Target, quinol monooxygenase: MIHVVATVELNPGTREAFLAEFNKLVPTVLAEVGCVSYTPTIDFEPAIPGQTAMGPDRVVVVEQWQSIENLAAHGAAPHMKAYRQAVKPYVRGMELRILQAA

Starting nanobody, numbered sequentially along the chain: QVQLVESGGGLVQAGGSLRLSCAASGFTLSNYANHWYRQAPGKEREWVAAITRSGDATHYADSVKGRFTISRDNAKNTVYLQMNSLKPEDTAVYYCNVMRISLSGEETNYWGQGTQVTVSS

All structures and effects on binding described here are computed predictions rather than measurements.

## Round 1: positions 99 and 103

Two replacements fall in the binder's CDR3 loop: Met99 to Leu and Leu103 to Asn. Met99 lies against the target's Thr28 and Ala31, and Leu103 against its Asn70.

The predicted effect on binding is favorable, and the variant becomes the template, the best design so far and the basis for further replacements. Leu99 retains only Ala31. Asn103 hydrogen-bonds to the target's Asn70 and Val33 backbone and rests on Ala73. An amide plausibly suits these polar partners better than a hydrocarbon, although this round cannot separate the replacements.

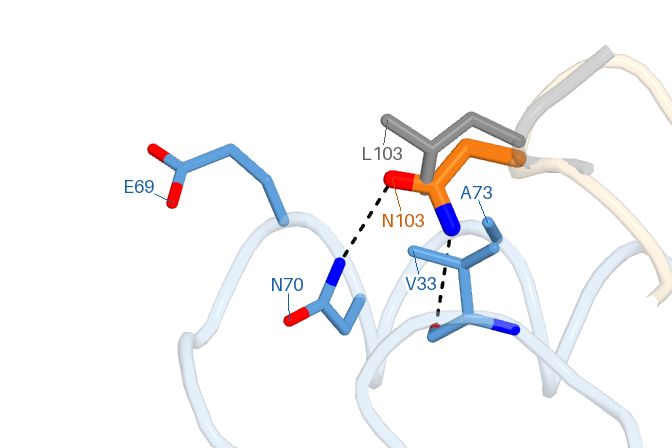
Leu103 to Asn, with the old side chain gray, the new one orange, and target residues Val33, Glu69, Asn70 and Ala73 blue. These views use one predicted model apiece and draw its polar contacts as dashes; a bond that most other predictions lack is treated as absent in the text.

## Round 2: positions 57 and 103

Ala57 to Gly, in CDR2, accompanies Asn103 to Arg. Ala57 grazes the target's Ser37, while Asn103 bonds to Val33 and Asn70.

The computed verdict is weaker binding than the template's. Gly57 brushes the target's Val36, Arg103 only skims Ala73, and the binder's Ile101 loses Glu32. Arginine may be too long to reproduce the amide's hydrogen bonds.

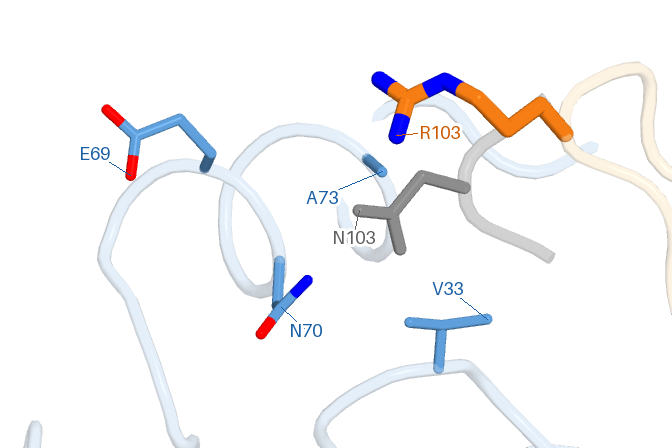
Asn103 to Arg, beside target Val33, Asn70 and Ala73.

## Round 3: positions 53 and 103

Asn103 to Arg is now paired with Arg53 to Ala. Asn103 holds its hydrogen bonds, and Arg53, in CDR2, lightly touches the target's Glu32 to Cys35 loop and Gln66.

This pair is predicted to hurt binding badly. No reliable complex emerges, so contacts cannot show how much Ala53 adds to the likely cost of Arg103.

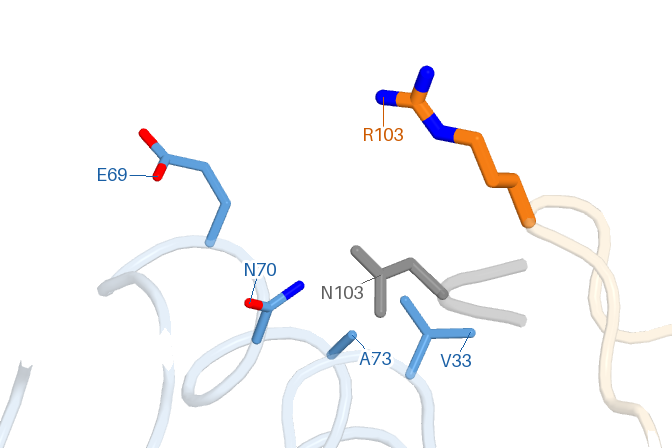
Asn103 to Arg, overlaid on the template's pose near target Val33, Asn70 and Ala73.

## Round 4: positions 101 and 103

Ile101 to Val joins Asn103 to Arg, which again replaces the amide bonded to the target's Val33 and Asn70. Ile101 forms backbone-to-backbone hydrogen bonds with the target's Ala31 and Val33 and packs against Ala31 and Glu32.

In the modelled complex, the variant binds less favorably than the template. Val101 preserves those contacts, but Arg103 keeps only Ala73, and the binder's Arg100 loses Val33. The missing bonds at 103 are again the likeliest cause.

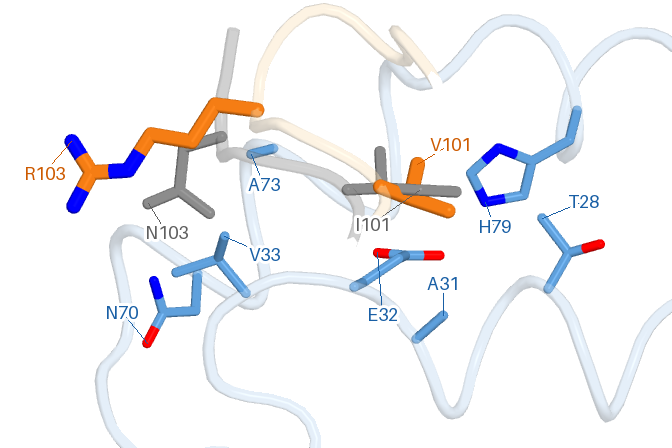
Ile101 to Val and Asn103 to Arg, with target Ala31, Glu32, Val33, Asn70 and Ala73.

## Round 5: position 103

Asn103 to Leu, made alone, restores the original residue at the site beside the target's Val33, Asn70 and Ala73.

The binder is predicted to be far inferior to the template, and it finds no convincing placement. Leucine is similar in size to asparagine, but its side chain cannot hydrogen-bond. This isolates the value of Asn103 and suggests that it drives the gain in round 1.

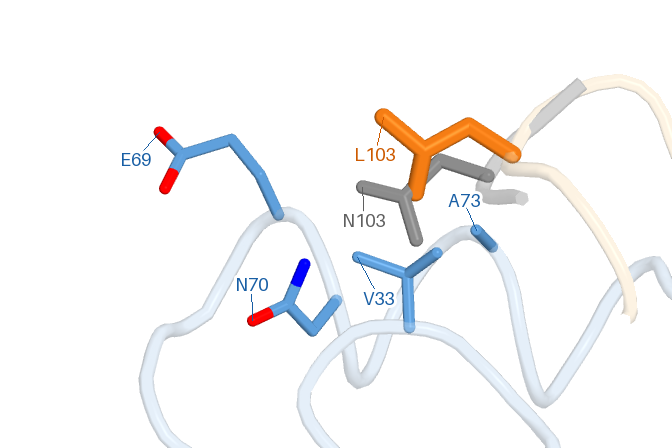
Asn103 to Leu, beside target Val33, Asn70 and Ala73.

## Round 6: positions 100 and 101

The replacements are Arg100 to Leu and Ile101 to Met. Arg100 leans on the target's Val33, and Ile101 pairs with the backbone of Ala31 and Val33.

The expected effect is a large reduction in binding, with no dependable pose. The segment that pairs with the target may be disturbed, but neither replacement can be singled out.

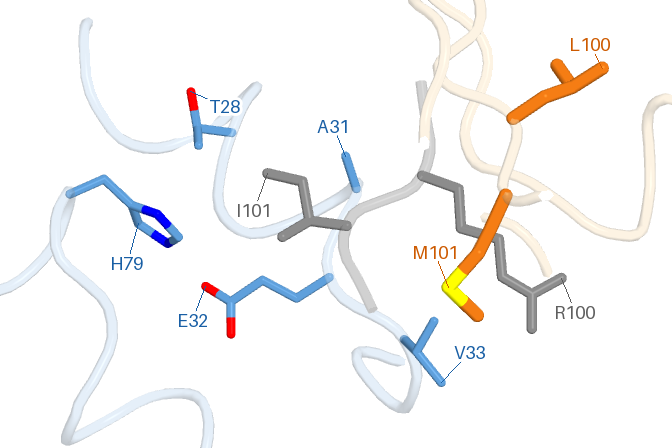
Arg100 to Leu and Ile101 to Met, overlaid on the template's pose near target Ala31, Glu32 and Val33.

## Round 7: positions 57 and 101

Ala57 to Glu comes with Ile101 to Thr. Ala57 just reaches the target's Ser37, and the Ile101 side chain covers Ala31 and Glu32.

The prediction for binding is strongly unfavorable, and the docking arrangement is uncertain. Threonine keeps isoleucine's branching but adds a hydroxyl, while glutamate adds bulk and charge. Either could be responsible.

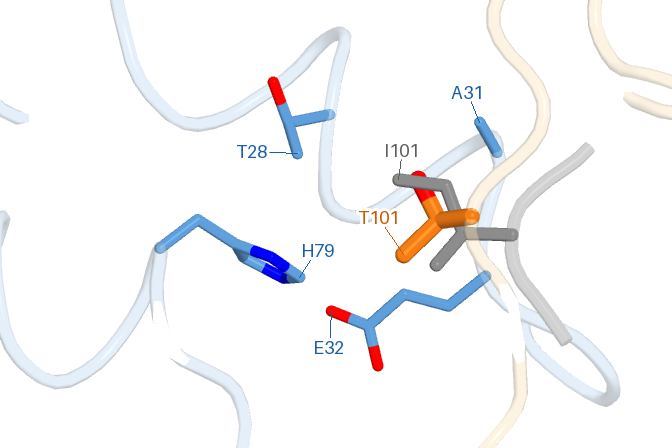
Ile101 to Thr, near target Thr28, Ala31, Glu32 and His79.

## Round 8: positions 99 and 102

Leu99 to Tyr is combined with Ser102 to Gln. Leu99 sits on the target's Ala31, and Ser102 has only glancing contact with Val33.

The computed verdict is much weaker binding. Both side chains grow, but without a trustworthy complex the cause remains open.

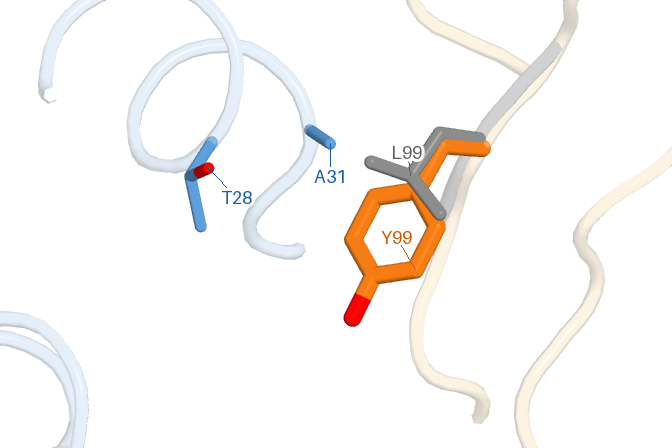
Leu99 to Tyr, overlaid on the template's pose near target Thr28 and Ala31.

## Round 9: positions 55 and 99

Gly55 to Leu, in CDR2, is made together with Leu99 to Met. Gly55 has no lasting contact with the target, and Leu99 touches Ala31.

These replacements are predicted to help binding, and the variant becomes the template. Leu55 meets the target's Val36, a natural hydrophobic partner, and Met99 regains Thr28. Elsewhere in the binder, framework Trp47 reaches Leu30 and Ser54 bonds to the Gly34 backbone, while Ile101 gives up packing on Ala31. The broader contact may explain the gain, but neither replacement earns sole credit.

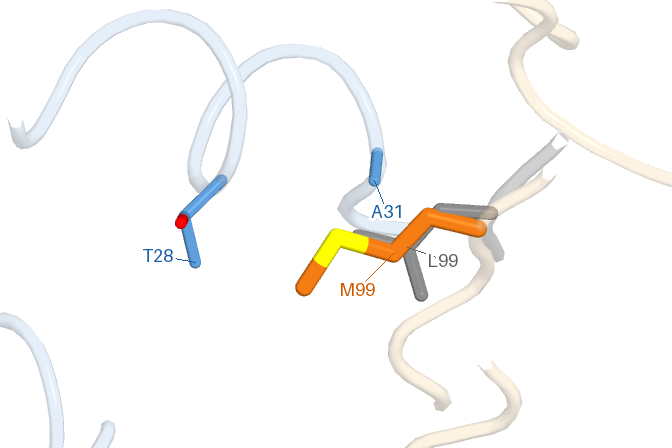
Leu99 to Met, beside target Thr28 and Ala31.

## Round 10: position 59

The replacement is His59 to Ile, in CDR2. His59 contacts the target's Leu30 and Ser37 and hydrogen-bonds to the backbone of Val36.

In the model, the variant binds less favorably than the template. Ile59 keeps only Leu30, and the binder's Trp47 and Ser54 lose Leu30 and Gly34, respectively. The target's strand probably favors a side chain that can both pack and hydrogen-bond.

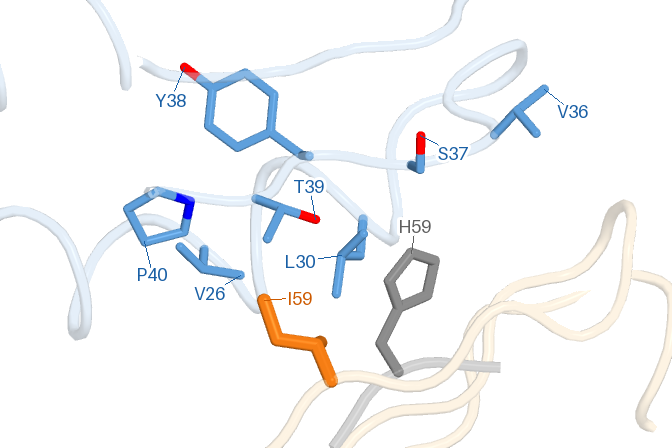
His59 to Ile, with target Leu30, Val36, Ser37 and Tyr38.

## Round 11: positions 59 and 101

His59 to Met accompanies Ile101 to Tyr. His59 bonds to the target's Val36, and Ile101, besides its backbone pairing, now packs against Glu32 and His79.

The binder is expected to be far inferior to the template. Met59 spreads over the target's Leu30, Tyr38 and Thr39, and Tyr101 keeps the old contacts and adds Ala77. Extra packing apparently fails to offset the lost histidine bond, and the bulky ring may carry its own cost.

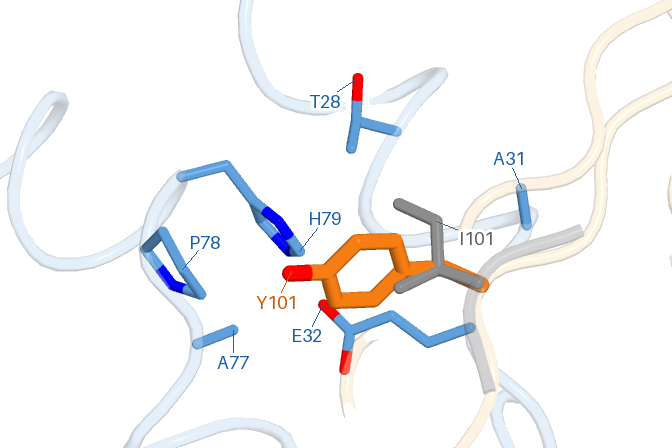
Ile101 to Tyr, with target Ala31, Glu32, Ala77 and His79.

## Round 12: positions 35 and 54

His35 to Arg, in CDR1, is paired with Ser54 to Arg. His35 rests on the target's Pro27 and bonds to its backbone. Ser54 bonds to Gly34 and Gln66 and touches Val36.

The predicted effect is roughly neutral, so the template stays. Arg35 reproduces the Pro27 contacts, while Arg54 only packs against Gln66. The binder's Thr52 and His59 gain hydrogen bonds along the target's Val36 to Thr39 stretch, perhaps balancing the losses.

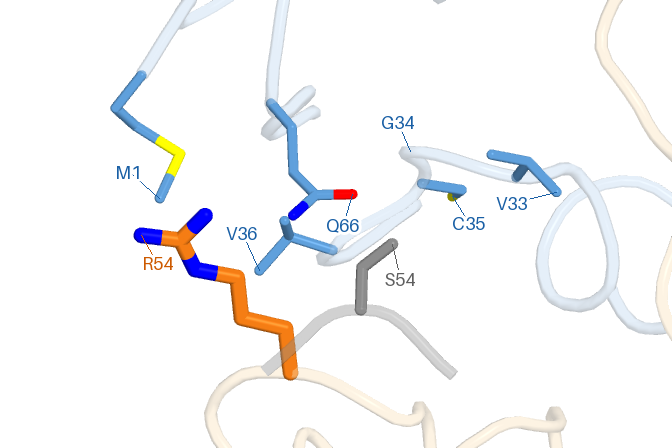
Ser54 to Arg, with target Gly34, Val36 and Gln66.

## Round 13: position 55

Leu55 to Gln replaces the side chain lying on the target's Val36.

Computed binding is about unchanged, and the template is kept. Gln55 finds no stable partner, and the binder's Trp47 and Ser54 again lose Leu30 and Gly34. These contacts therefore appear dispensable, which points to histidine's own interactions as the important loss in round 10.

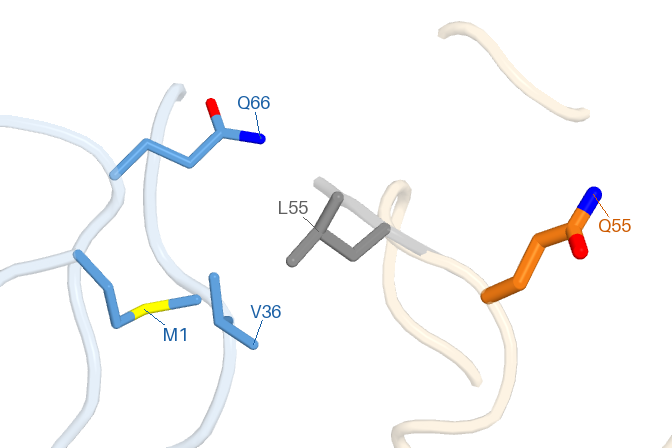
Leu55 to Gln, near target Met1, Val36 and Gln66.

## Round 14: positions 50 and 54

Ala50 to Leu and Ser54 to Phe both lie in CDR2. Ala50 grazes the target's Leu30, and Ser54 bonds to Gly34 and Gln66.

The pair is predicted to hurt binding severely. Leu50 contacts the target's Pro27 and Leu30, and Phe54 lies on Val36 and Gln66 without hydrogen bonds. Because Arg54 loses those bonds at little net cost, crowding by leucine or the rigid ring is a more plausible cause.

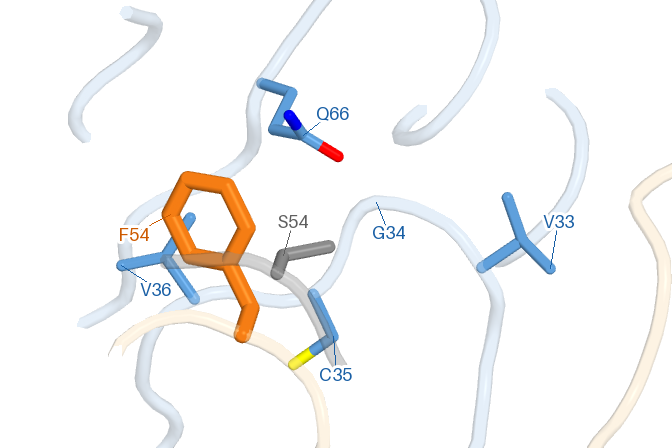
Ser54 to Phe, with target Gly34, Val36 and Gln66.

## Round 15: positions 52 and 99

Thr52 to Val comes with Met99 to Lys. Thr52 packs against the target's Leu30, and Met99 against Thr28 and Ala31.

The modelled variant binds about as favorably as the template, which stays. Val52, shaped like threonine, keeps Leu30. Lys99 keeps Ala31, probably through the hydrocarbon part of its side chain.

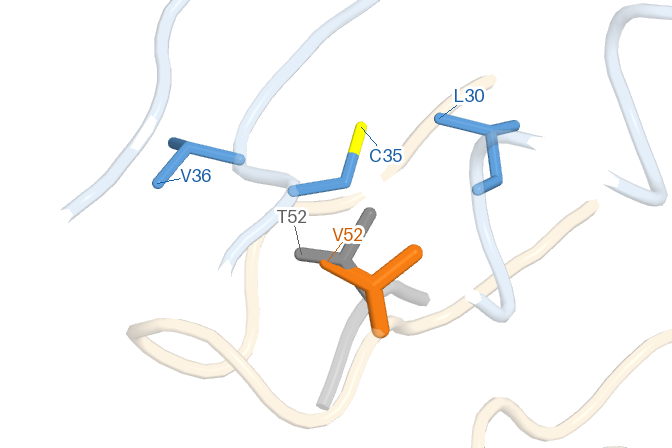
Thr52 to Val, with target Leu30, Cys35 and Val36.

## Round 16: positions 99 and 100

The replacements are Met99 to Trp and Arg100 to Ile. Met99 covers the target's Thr28 and Ala31, and Arg100 its Val33.

The variant is predicted to be on par with the template and is not carried forward. Trp99 extends to the target's Pro27, but Ile100 only brushes Ala31 and Val33, and the binder's His35 loses its hydrogen bond. Position 99 evidently has room for a large ring, so size there is unlikely to explain round 8 by itself.

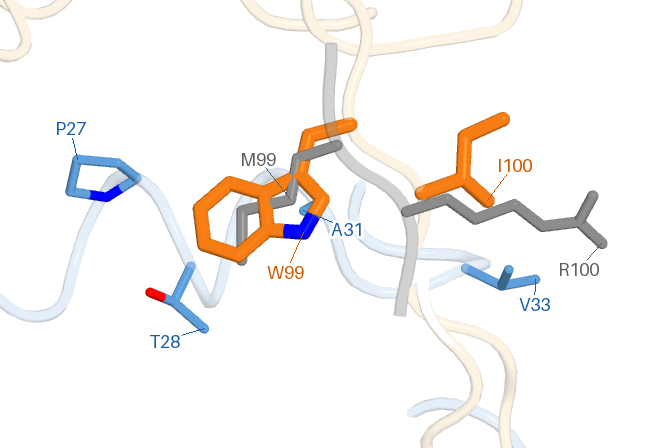
Met99 to Trp and Arg100 to Ile, with target Pro27, Thr28, Ala31 and Val33.

## Round 17: position 53

Arg53 to Glu reverses the charge of a residue that makes only faint contact with the target's Val33.

The predicted effect is a large improvement in binding, and the variant becomes the template. Glu53 merely skims the target's Val33 and Gly34, while the binder's Ser54 loses its bond to Gln66 and Met99 loses Thr28. The contacts do not explain the gain, which might reflect longer-range electrostatics or the conformation of CDR2.

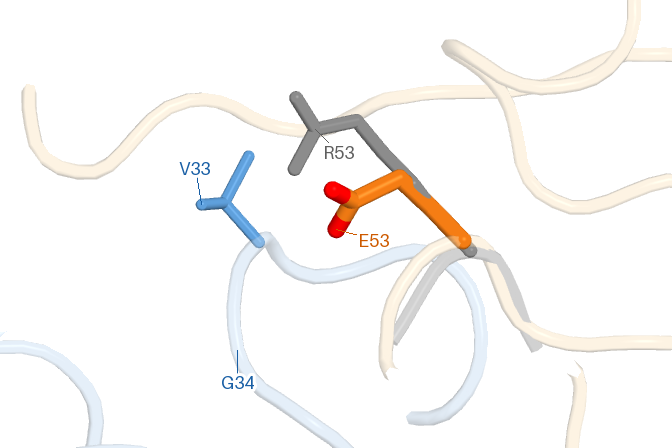
Arg53 to Glu, beside target Val33 and Gly34.

## The resulting design

The best design overall carries Arg53 to Glu, Gly55 to Leu and Leu103 to Asn. It is predicted to bind far better than the starting nanobody, with a confidently modelled interface.

Its sequence is: QVQLVESGGGLVQAGGSLRLSCAASGFTLSNYANHWYRQAPGKEREWVAAITESLDATHYADSVKGRFTISRDNAKNTVYLQMNSLKPEDTAVYYCNVMRISNSGEETNYWGQGTQVTVSS

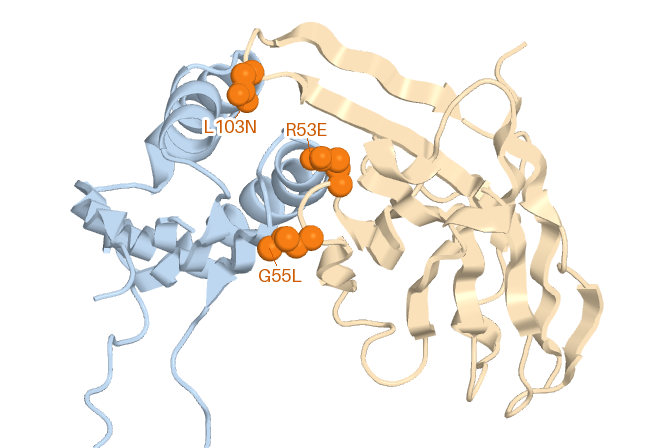
The whole final complex, with the target pale blue, the binder pale orange and the side chains that differ from the start as orange spheres.

The predictions favor a binder that follows the target from the helix bearing Pro27, Leu30 and Ala31, through the Val33 loop, to the Val36 strand. In the binder, they favor a short amide at 103 for bonding to Asn70, histidine at 59 for packing and bonding along the strand, and glutamate at 53. Isoleucine remains the preferred residue at 101, where the backbone pairs with the target, although its alternatives are tested only in combination.

Binder positions 55 and 99 appear permissive, and 35 accepts histidine or arginine against Pro27. The predictions argue against leucine or arginine at 103, hydrophobic substitutes at 59, and bulky hydrophobic residues at 50 and 54 together. On this surface, added packing alone is a poor guide to predicted binding.